Student: The target is the XisI protein from Oscillatoriales: MERINYSQLIQKIITEHSVNDGKNNTEIQLIFDTKRHHYQVLNIGWKEQKRIYGVIIHVDLRDNKIWIQRDGTEIGIANQLITAGVPKKRYCLRISCPL

The starting antibody Fv, numbered sequentially along each chain, is: VH: EVQLVESGGGLVQPGGSLRLSCAASGFTSGESWTHWVRQAPGKGLEWVARIDLENGDDNYADSVKGRFTISADTSKNTAYLQMNSLRAEDTAVYYCARVDPSDTKTRKQYWGQGTLVTVSS VL: DIQMTQSPSSLSASVGDRVTITCRASQDIKSFLAWYQQKPGKAPKLLIYSAKLLQSGVPSRFSGSGSGTDFTLTISSLQPEDFATYYCQQLGRSPKTFGQGTKVEIK

The two are predicted to dock like this:
């Protein structure tokens, strides 16, 4: 019996967005809470005197759904879920999805 | 309805400066990225810069790094491209492009019509 | 930086022809690729995102395929309105580079 492991899929998808270019005084951090199912990609550092600190991607797995809380990608996390075969009923975009 | 309108283009001498604006209407919050893309006359598309409207993270093409600065004022729903030390090779139509964060099915892209920058002595 | 190389640079074709345009990335970009159509004097129009997903309102004769480094845009039956220049763009990492473009002309 084959099943989609949403936790593993989420981790794979958002890791694909964690490439450091090595040219900036910033870093990409992956923050995975696999027990409570909170998954984040942060960009942290300095560009000259400007503080760079923010969440690029934030995905939760809750109530058997994938909650896309923040999507700062050009491709779209929802689009990657679609490509991976995740049904629309299994993911929600942020606060616009009813519980 | 979603609209993007670029402005601020014009004729400038080499070494001069210009600030382009990309005014957006019909978009919500800083959940989006704004890109600047340019096209020299008769040439292809060249990506110039991007900014994450929520956290201010910005990236630049090597050809403009150190000379151009992308920024945003979310209260005005407007992104800017400050262009300093302009060179003849910066002559192009400059487009802004943005994603609609409220699209629940796909991330639809919107493009402005472009603003022409001419760098000539 | 990731270089994007399109082939061919230009092509001539007739209405009804099957047209294939390729795009090669210098590094693995997964499926982080978009295809655009541009007509003279107009802004680019997104056709395909994530290598193979058709944008809303784009005719089904357009399709995209590929992953990794090799990507293809196909027009199954060329129509008069399809004569334009086509660009690929990688969206995996900055700089978000474009290919040099492919001009599709009427034969």
């Amino acid at each position: 019996m084959e099943r989609i492991n949403y936790s593993q899929l989420i981790q794979k998808i958002i890791t694909e967005h964690s490439v450091n270019d090595g040219k900036n005084n910033t870093e990409i951090q992956l923050i995975f809470d696999t027990k409570r199912h909170h998954y984040q990609v942060l960009n942290i550092g300095w560009k000259e005197q400007k503080r760079i600190y923010g969440v690029i991607i934030h995905v939760d797995l809750r109530d058997n759904k994938i909650w896309i809380q923040r999507d700062g990608t050009e491709i779209g996390i929802a689009n990657q879920l679609i490509t991976a075969g995740v049904p629309k009923k299994r993911y929600c975009l942020r606060i616009s999805c009813p519980l | 309805e979603v609209q993007l309108v670029e402005s601020g283009g014009g004729l400038v001498q080499p070494g001069g400066s210009l600030r382009l604006s990309c005014a957006a209407s019909g978009f919500t919050s800083g959940e989006s990225w704004t890109h600047w893309v340019r096209q020299a006359p008769g040439k292809g598309l060249e990506w110039v810069a991007r900014i994450d409207l929520e956290n201010g993270d910005d990236n630049y093409a090597d050809s403009v790094k150190g000379r151009f600065t992308i920024s945003a004022d979310t209260s005005k729903n407007t992104a800017y491209l400050q262009m300093n030390s302009l060179r003849a090779e910066d002559t192009a139509v400059y487009y802004c492009a943005r994603v609609d964060p409220s699209d629940t099915k796909t991330r639809k892209q919107y493009w402005g019509q472009g603003t022409l920058v001419t760098v000539s002595s | 930086d990731i270089q994007m190389t399109q082939s061919p640079s230009s092509l001539s074709a007739s209405v009804g022809d099957r047209v294939t345009i390729t795009c090669r990335a210098s590094q693995d970009i997964k499926s982080f690729l978009a295809w655009y159509q541009q007509k003279p004097g107009k802004a680019p129009k997104l056709l395909i995102y994530s290598a193979k997903l058709l944008q809303s309102g784009v005719p089904s004769r357009f399709s995209g395929s590929g992953s990794g480094t090799d990507f293809t845009l196909t027009i199954s039956s060329l129509q008069p309105e399809d004569f334009a220049t086509y660009y690929c763009q990688q969206l995996g990492r900055s700089p978000k580079t474009f290919g040099q473009g492919t001009k599709v002309e009427i034969k």

Tutor: All structures and binding outcomes here are computed, not measured.

Student: How does predicted affinity respond to H:Asp57 to Glu with L:Leu91 to Phe?

Tutor: It falls sharply, leaving no reliable pose. On the target, H:Asp57 formed a salt bridge with Lys47 and a hydrogen bond with Asn43, while L:Leu91 rested against Glu74 and Ile75. Either larger replacement might disturb that fit.

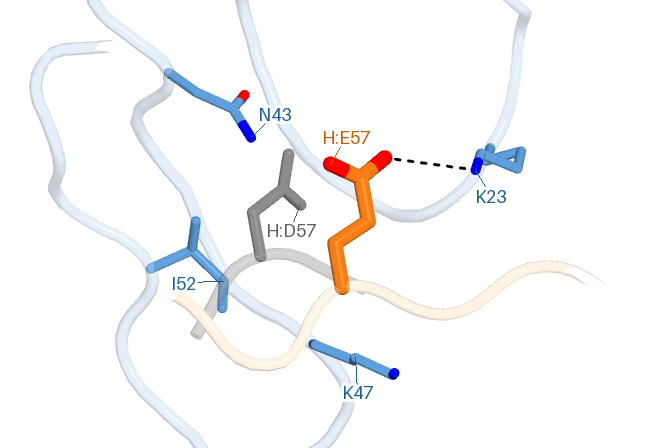
H:Asp57 to Glu, with the old side chain gray, the new one orange, and target Lys23, Asn43, Lys47 and Ile52 blue. In every panel, a dashed line is a polar contact in that particular model; the text goes by what most predictions agree on, which may be fewer bonds.

Student: Do H:Pro101 to Glu and L:Lys30 to Phe impair binding?

Tutor: No, predicted binding improves. H:Pro101 had no stable contact, whereas glutamate pairs with target Arg94. L:Phe30 keeps the lysine's contact with Glu16 and adds Val19, a natural partner for a hydrophobic ring. Either could help, and both carry forward.

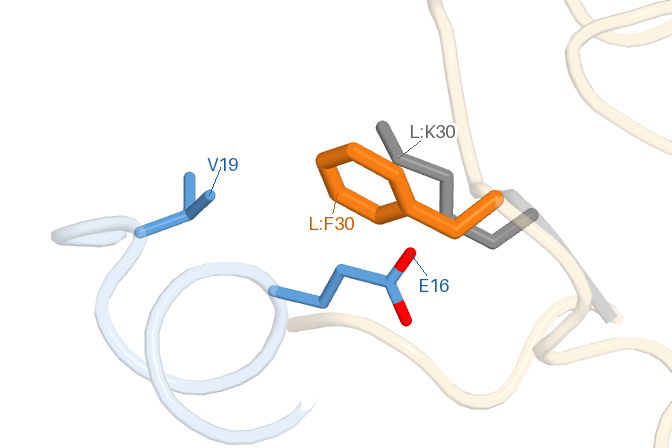
L:Lys30 to Phe, beside target Glu16 and Val19.

Student: Do H:Glu31 to Asn and H:Val99 to Arg strengthen the hold?

Tutor: No, predicted binding stays roughly level. H:Val99 only grazed target Glu74; arginine pairs with Asp71 and hydrogen-bonds to nearby backbone. But H:Asn31 loses the glutamate's salt bridge to Arg70, and the pose shifts. Gains and losses may cancel, and neither change stays.

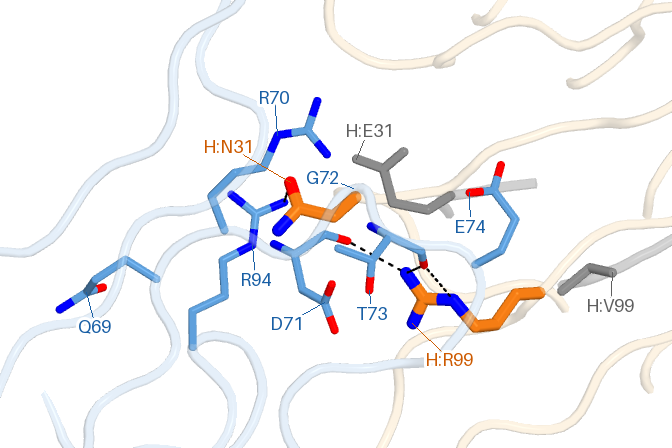
H:Val99 to Arg and H:Glu31 to Asn, with target Arg70, Asp71, Thr73 and Glu74.

Student: Assume H:Asp58 to Gln and L:Phe32 to Thr. Is binding predicted to drop?

Tutor: Yes, steeply, with no dependable pose. H:Asp58 paired with target Lys47, and L:Phe32 covered Glu16, His17, Ile75 and Gln80. Glutamine lacks the charge and threonine the broad surface, so either loss could matter.

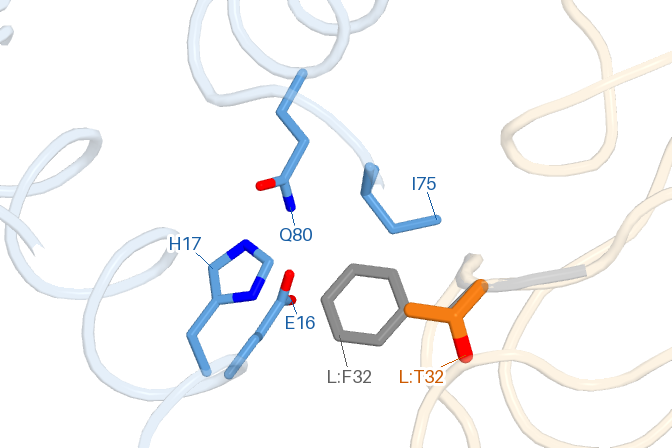
L:Phe32 to Thr, overlaid on the earlier pose, with target Glu16, His17, Ile75 and Gln80.

Student: I'm worried H:Asp57 to Glu with L:Phe32 to Trp might wreck binding. Should I be?

Tutor: No, predicted binding is about unchanged. H:Glu57 loses the salt bridge to target Lys47. L:Trp32 preserves most of the ring's packing and hydrogen-bonds to Glu16. Neither is kept, but tolerating H:Glu57 here casts suspicion on L:Phe91 in the first candidate.

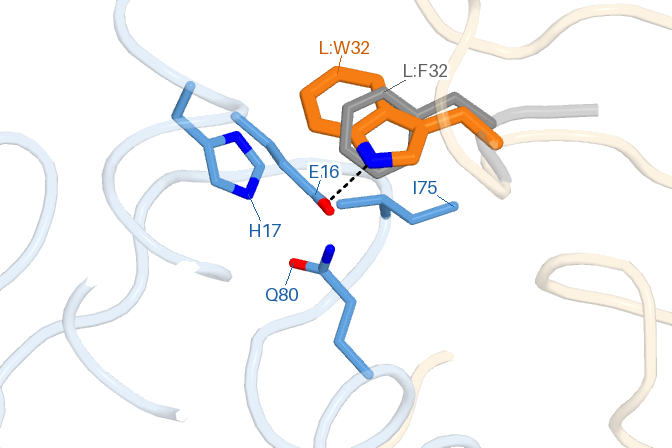
L:Phe32 to Trp, with target Glu16, His17, Ile75 and Gln80.

Student: If the binder carried H:Val99 to Ile and L:Ser94 to Thr, would binding get stronger?

Tutor: Yes, it is predicted to. Isoleucine's extra carbon turns a glancing contact with target Glu74 into packing, and L:Thr94 hydrogen-bonds to Asp21, which serine only brushed. These small additions may improve the fit, although H:Glu101 loses its bridge to Arg94. Both join the best design so far.

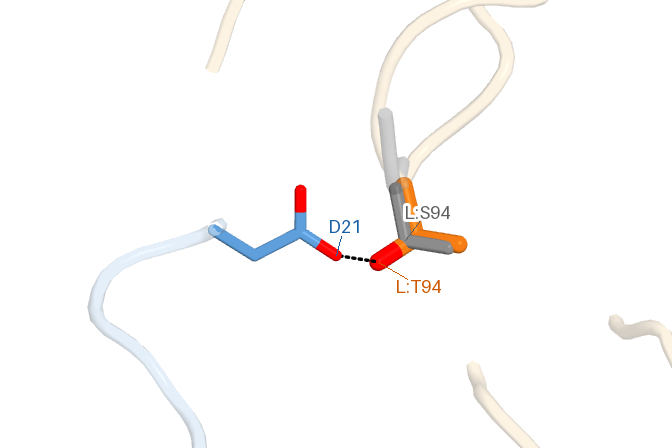
L:Ser94 to Thr, beside target Asp21.

Student: What happens to predicted affinity with L:Leu53 to Phe and L:Thr94 to Arg?

Tutor: It plunges, and no credible pose emerges. L:Leu53 lay against target Asn79, and L:Thr94 bonded to Asp21. Arginine might seem a good partner for aspartate, but either bulkier side chain may not fit.

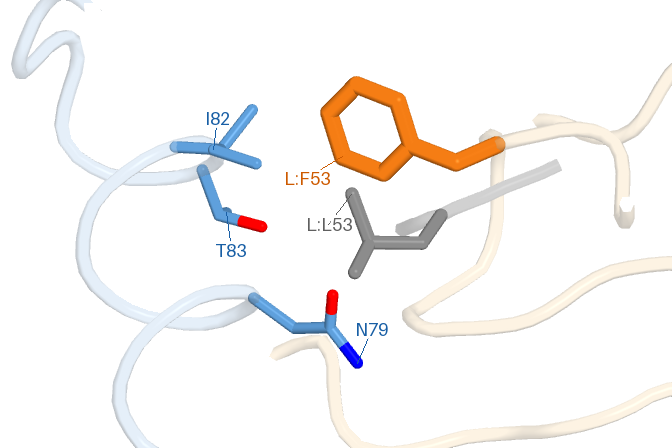
L:Leu53 to Phe, near target Asn79, Ile82 and Thr83.

Student: Is binding impaired by L:Ser50 to Thr with L:Leu91 to Arg?

Tutor: No, it is predicted to remain intact. L:Thr50, like serine, only skims the target. L:Arg91 trades packing on Ile75 for a salt bridge to Glu74, so this position can accept a long, flexible side chain. With no net gain, neither is adopted.

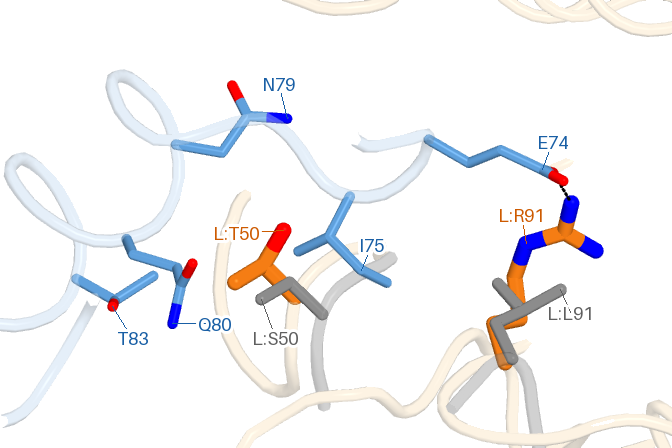
L:Ser50 to Thr and L:Leu91 to Arg, with target Glu74, Ile75, Asn79, Gln80 and Thr83.

Student: Do H:Arg107 to Asn and L:Leu53 to Ser tighten the grip?

Tutor: No, predicted binding gets much weaker, and the pose moves. H:Arg107 paired with target Asp71 and hydrogen-bonded to the backbone of Asp71, Thr73 and Glu74. Asparagine, short and neutral, makes no lasting contact, and L:Ser53 loses leucine's packing on Asn79. The arginine's network is plausibly the greater loss.

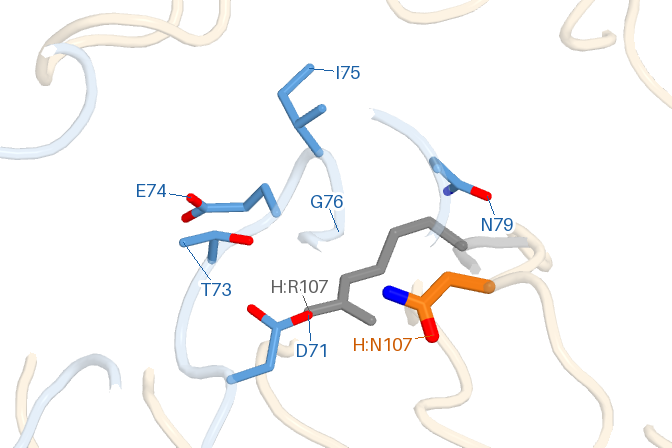
H:Arg107 to Asn, with target Asp71, Thr73, Glu74 and Gly76.

Student: Suppose we introduce H:Glu54 to Asp and L:Thr94 to Gln. Does predicted binding drop?

Tutor: No, it stays level. H:Asp54 forms a salt bridge with target Arg70, which glutamate only grazed, while L:Gln94 gives up the hydrogen bond to Asp21. That may be an even trade, and the best design so far stands.

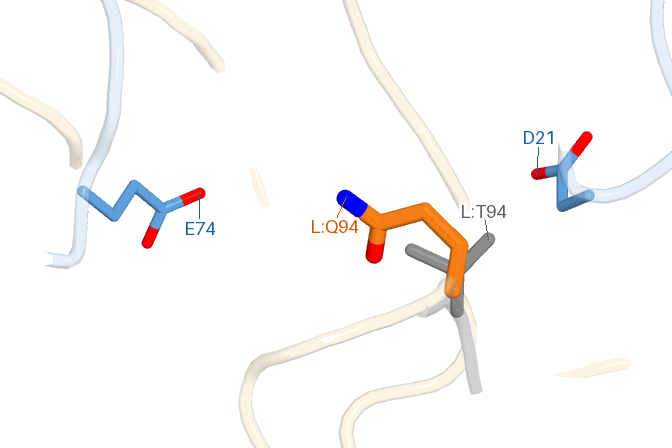
L:Thr94 to Gln, with target Asp21 and Glu74.

Student: Should I worry about H:Ile99 to Leu with H:Asp103 to Leu?

Tutor: Yes, binding is predicted to worsen. H:Leu99 still packs against target Glu74, and position H:103 stays peripheral. However, H:His35 loses its hydrogen bond to Glu74, and H:Trp33 its contact with Thr73. Leucine's different branching may unsettle these neighbors, though the second change could contribute.

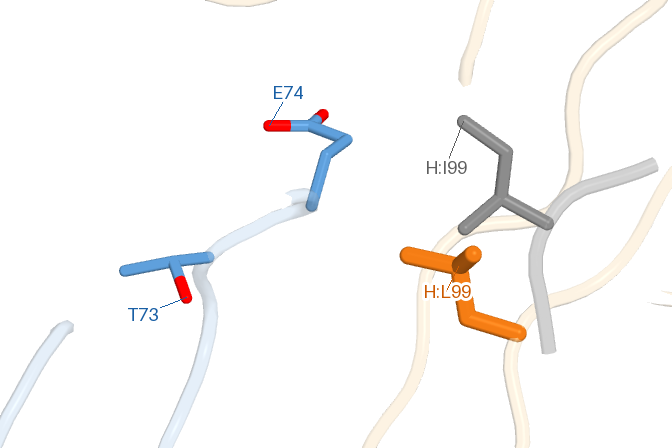
H:Ile99 to Leu, beside target Thr73 and Glu74.

Student: Would binding get stronger with H:Asp103 to Phe and L:Lys96 to Arg?

Tutor: No, it is expected to stay about the same. H:Asp103 only brushed target Leu93, and phenylalanine finds no stable partner. L:Arg96 preserves lysine's salt bridge to Glu74, suggesting either positive side chain serves. Neither change is retained.

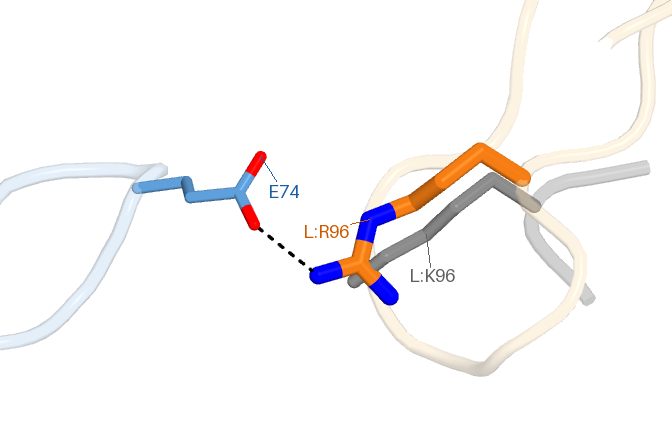
L:Lys96 to Arg, beside target Glu74.

Student: Describe the effect of H:Arg107 to Ser and L:Leu53 to Thr on predicted affinity.

Tutor: It falls, and the pose shifts. H:Ser107 makes only a backbone hydrogen bond to target Asn79, while L:Thr53 trades packing on Asn79 for a hydrogen bond to Thr83. These apparently cannot replace the arginine's network, though both candidates lacking it also alter L:Leu53.

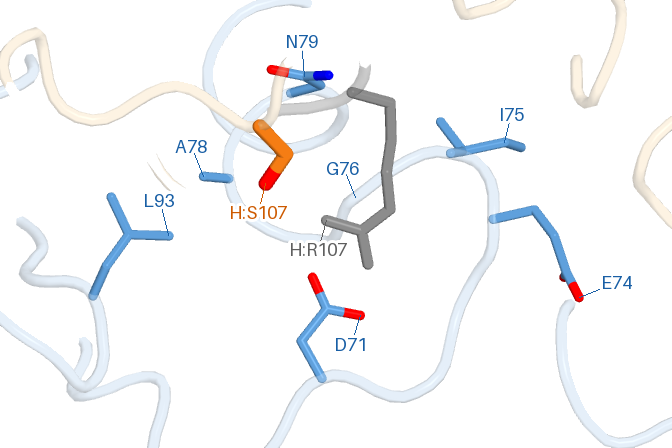
H:Arg107 to Ser, with target Asp71, Glu74, Gly76 and Asn79.

Student: Do L:Ser31 to Lys and L:Ser50 to Lys impair binding?

Tutor: Yes, predicted binding suffers severely, with no trustworthy pose. L:Ser31 sat lightly against target Gln80, and L:Ser50 against Ile75 and Thr83. Long, charged lysines may crowd this uncharged patch, so light contact need not mean spare room.

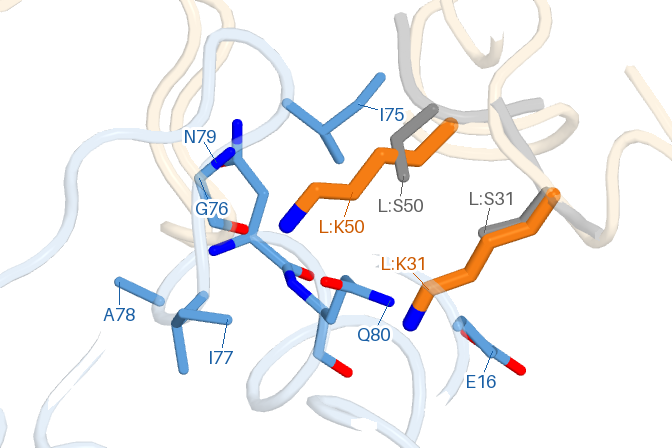
L:Ser31 to Lys and L:Ser50 to Lys, overlaid on the earlier pose, near target Ile75, Asn79 and Gln80.

Student: Do H:Glu31 to Arg and H:Lys105 to Gly strengthen the hold?

Tutor: Yes, predicted binding strengthens, and both are kept. H:Lys105 packed on target Leu93 but sat near the positive Arg94. Glycine may relieve that repulsion, and H:Glu101 now packs on Leu93, albeit near the negative Asp71. H:Arg31 replaces a salt bridge to Arg70 with a like-charge approach, so its contacts don't explain the gain.

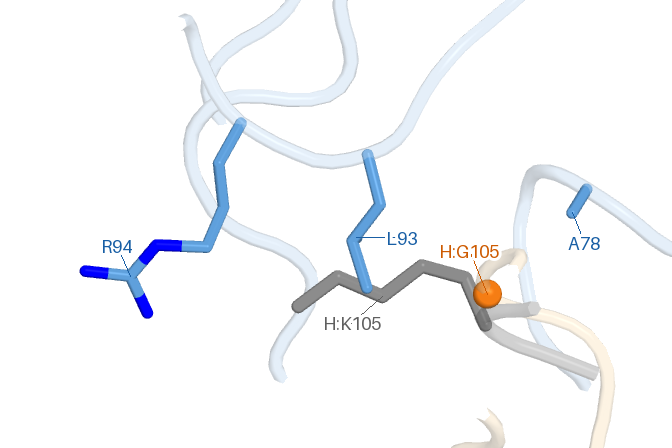
H:Lys105 to Gly, with target Ala78, Leu93 and Arg94.

Student: Which design is best overall?

Tutor: That one, predicted to bind far better than the start. It carries H:Arg31, H:Ile99, H:Glu101, H:Gly105, L:Phe30 and L:Thr94: VH: EVQLVESGGGLVQPGGSLRLSCAASGFTSGRSWTHWVRQAPGKGLEWVARIDLENGDDNYADSVKGRFTISADTSKNTAYLQMNSLRAEDTAVYYCARIDESDTGTRKQYWGQGTLVTVSS VL: DIQMTQSPSSLSASVGDRVTITCRASQDIFSFLAWYQQKPGKAPKLLIYSAKLLQSGVPSRFSGSGSGTDFTLTISSLQPEDFATYYCQQLGRTPKTFGQGTKVEIK

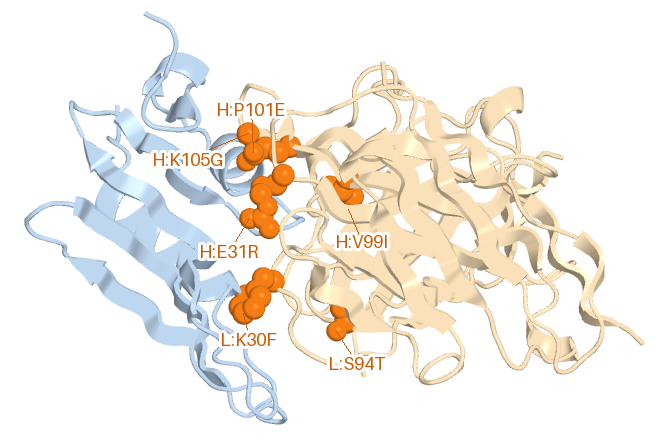
The final complex, with the target pale blue, the binder pale orange and changed side chains as orange spheres.

Student: What does this target want from a binder?

Tutor: The predictions favor surrounding the target's Asp71 to Gly76 stretch. Glu74 takes positive partners at H:Arg50 and L:Lys96, a hydrogen bond from H:His35, and packing from H:Trp33 and H:Ile99. H:Arg107 supplies reach and charge for Asp71 and the adjoining backbone, while an acid at H:54 meets Arg70.

They also favor aromatic rings at L:30 and L:32 over Glu16, His17, Val19 and Ile75, leucine at L:53 against Asn79, threonine at L:94 near Asp21, and glycine at H:105.

Since changes came in pairs, the cautions are tentative: avoid shortening H:Arg107 or L:Phe32, and avoid leucine at H:99, phenylalanine at L:53 or L:91, arginine at L:94, and lysines at L:31 and L:50. Added salt bridges alone do not ensure better predicted binding.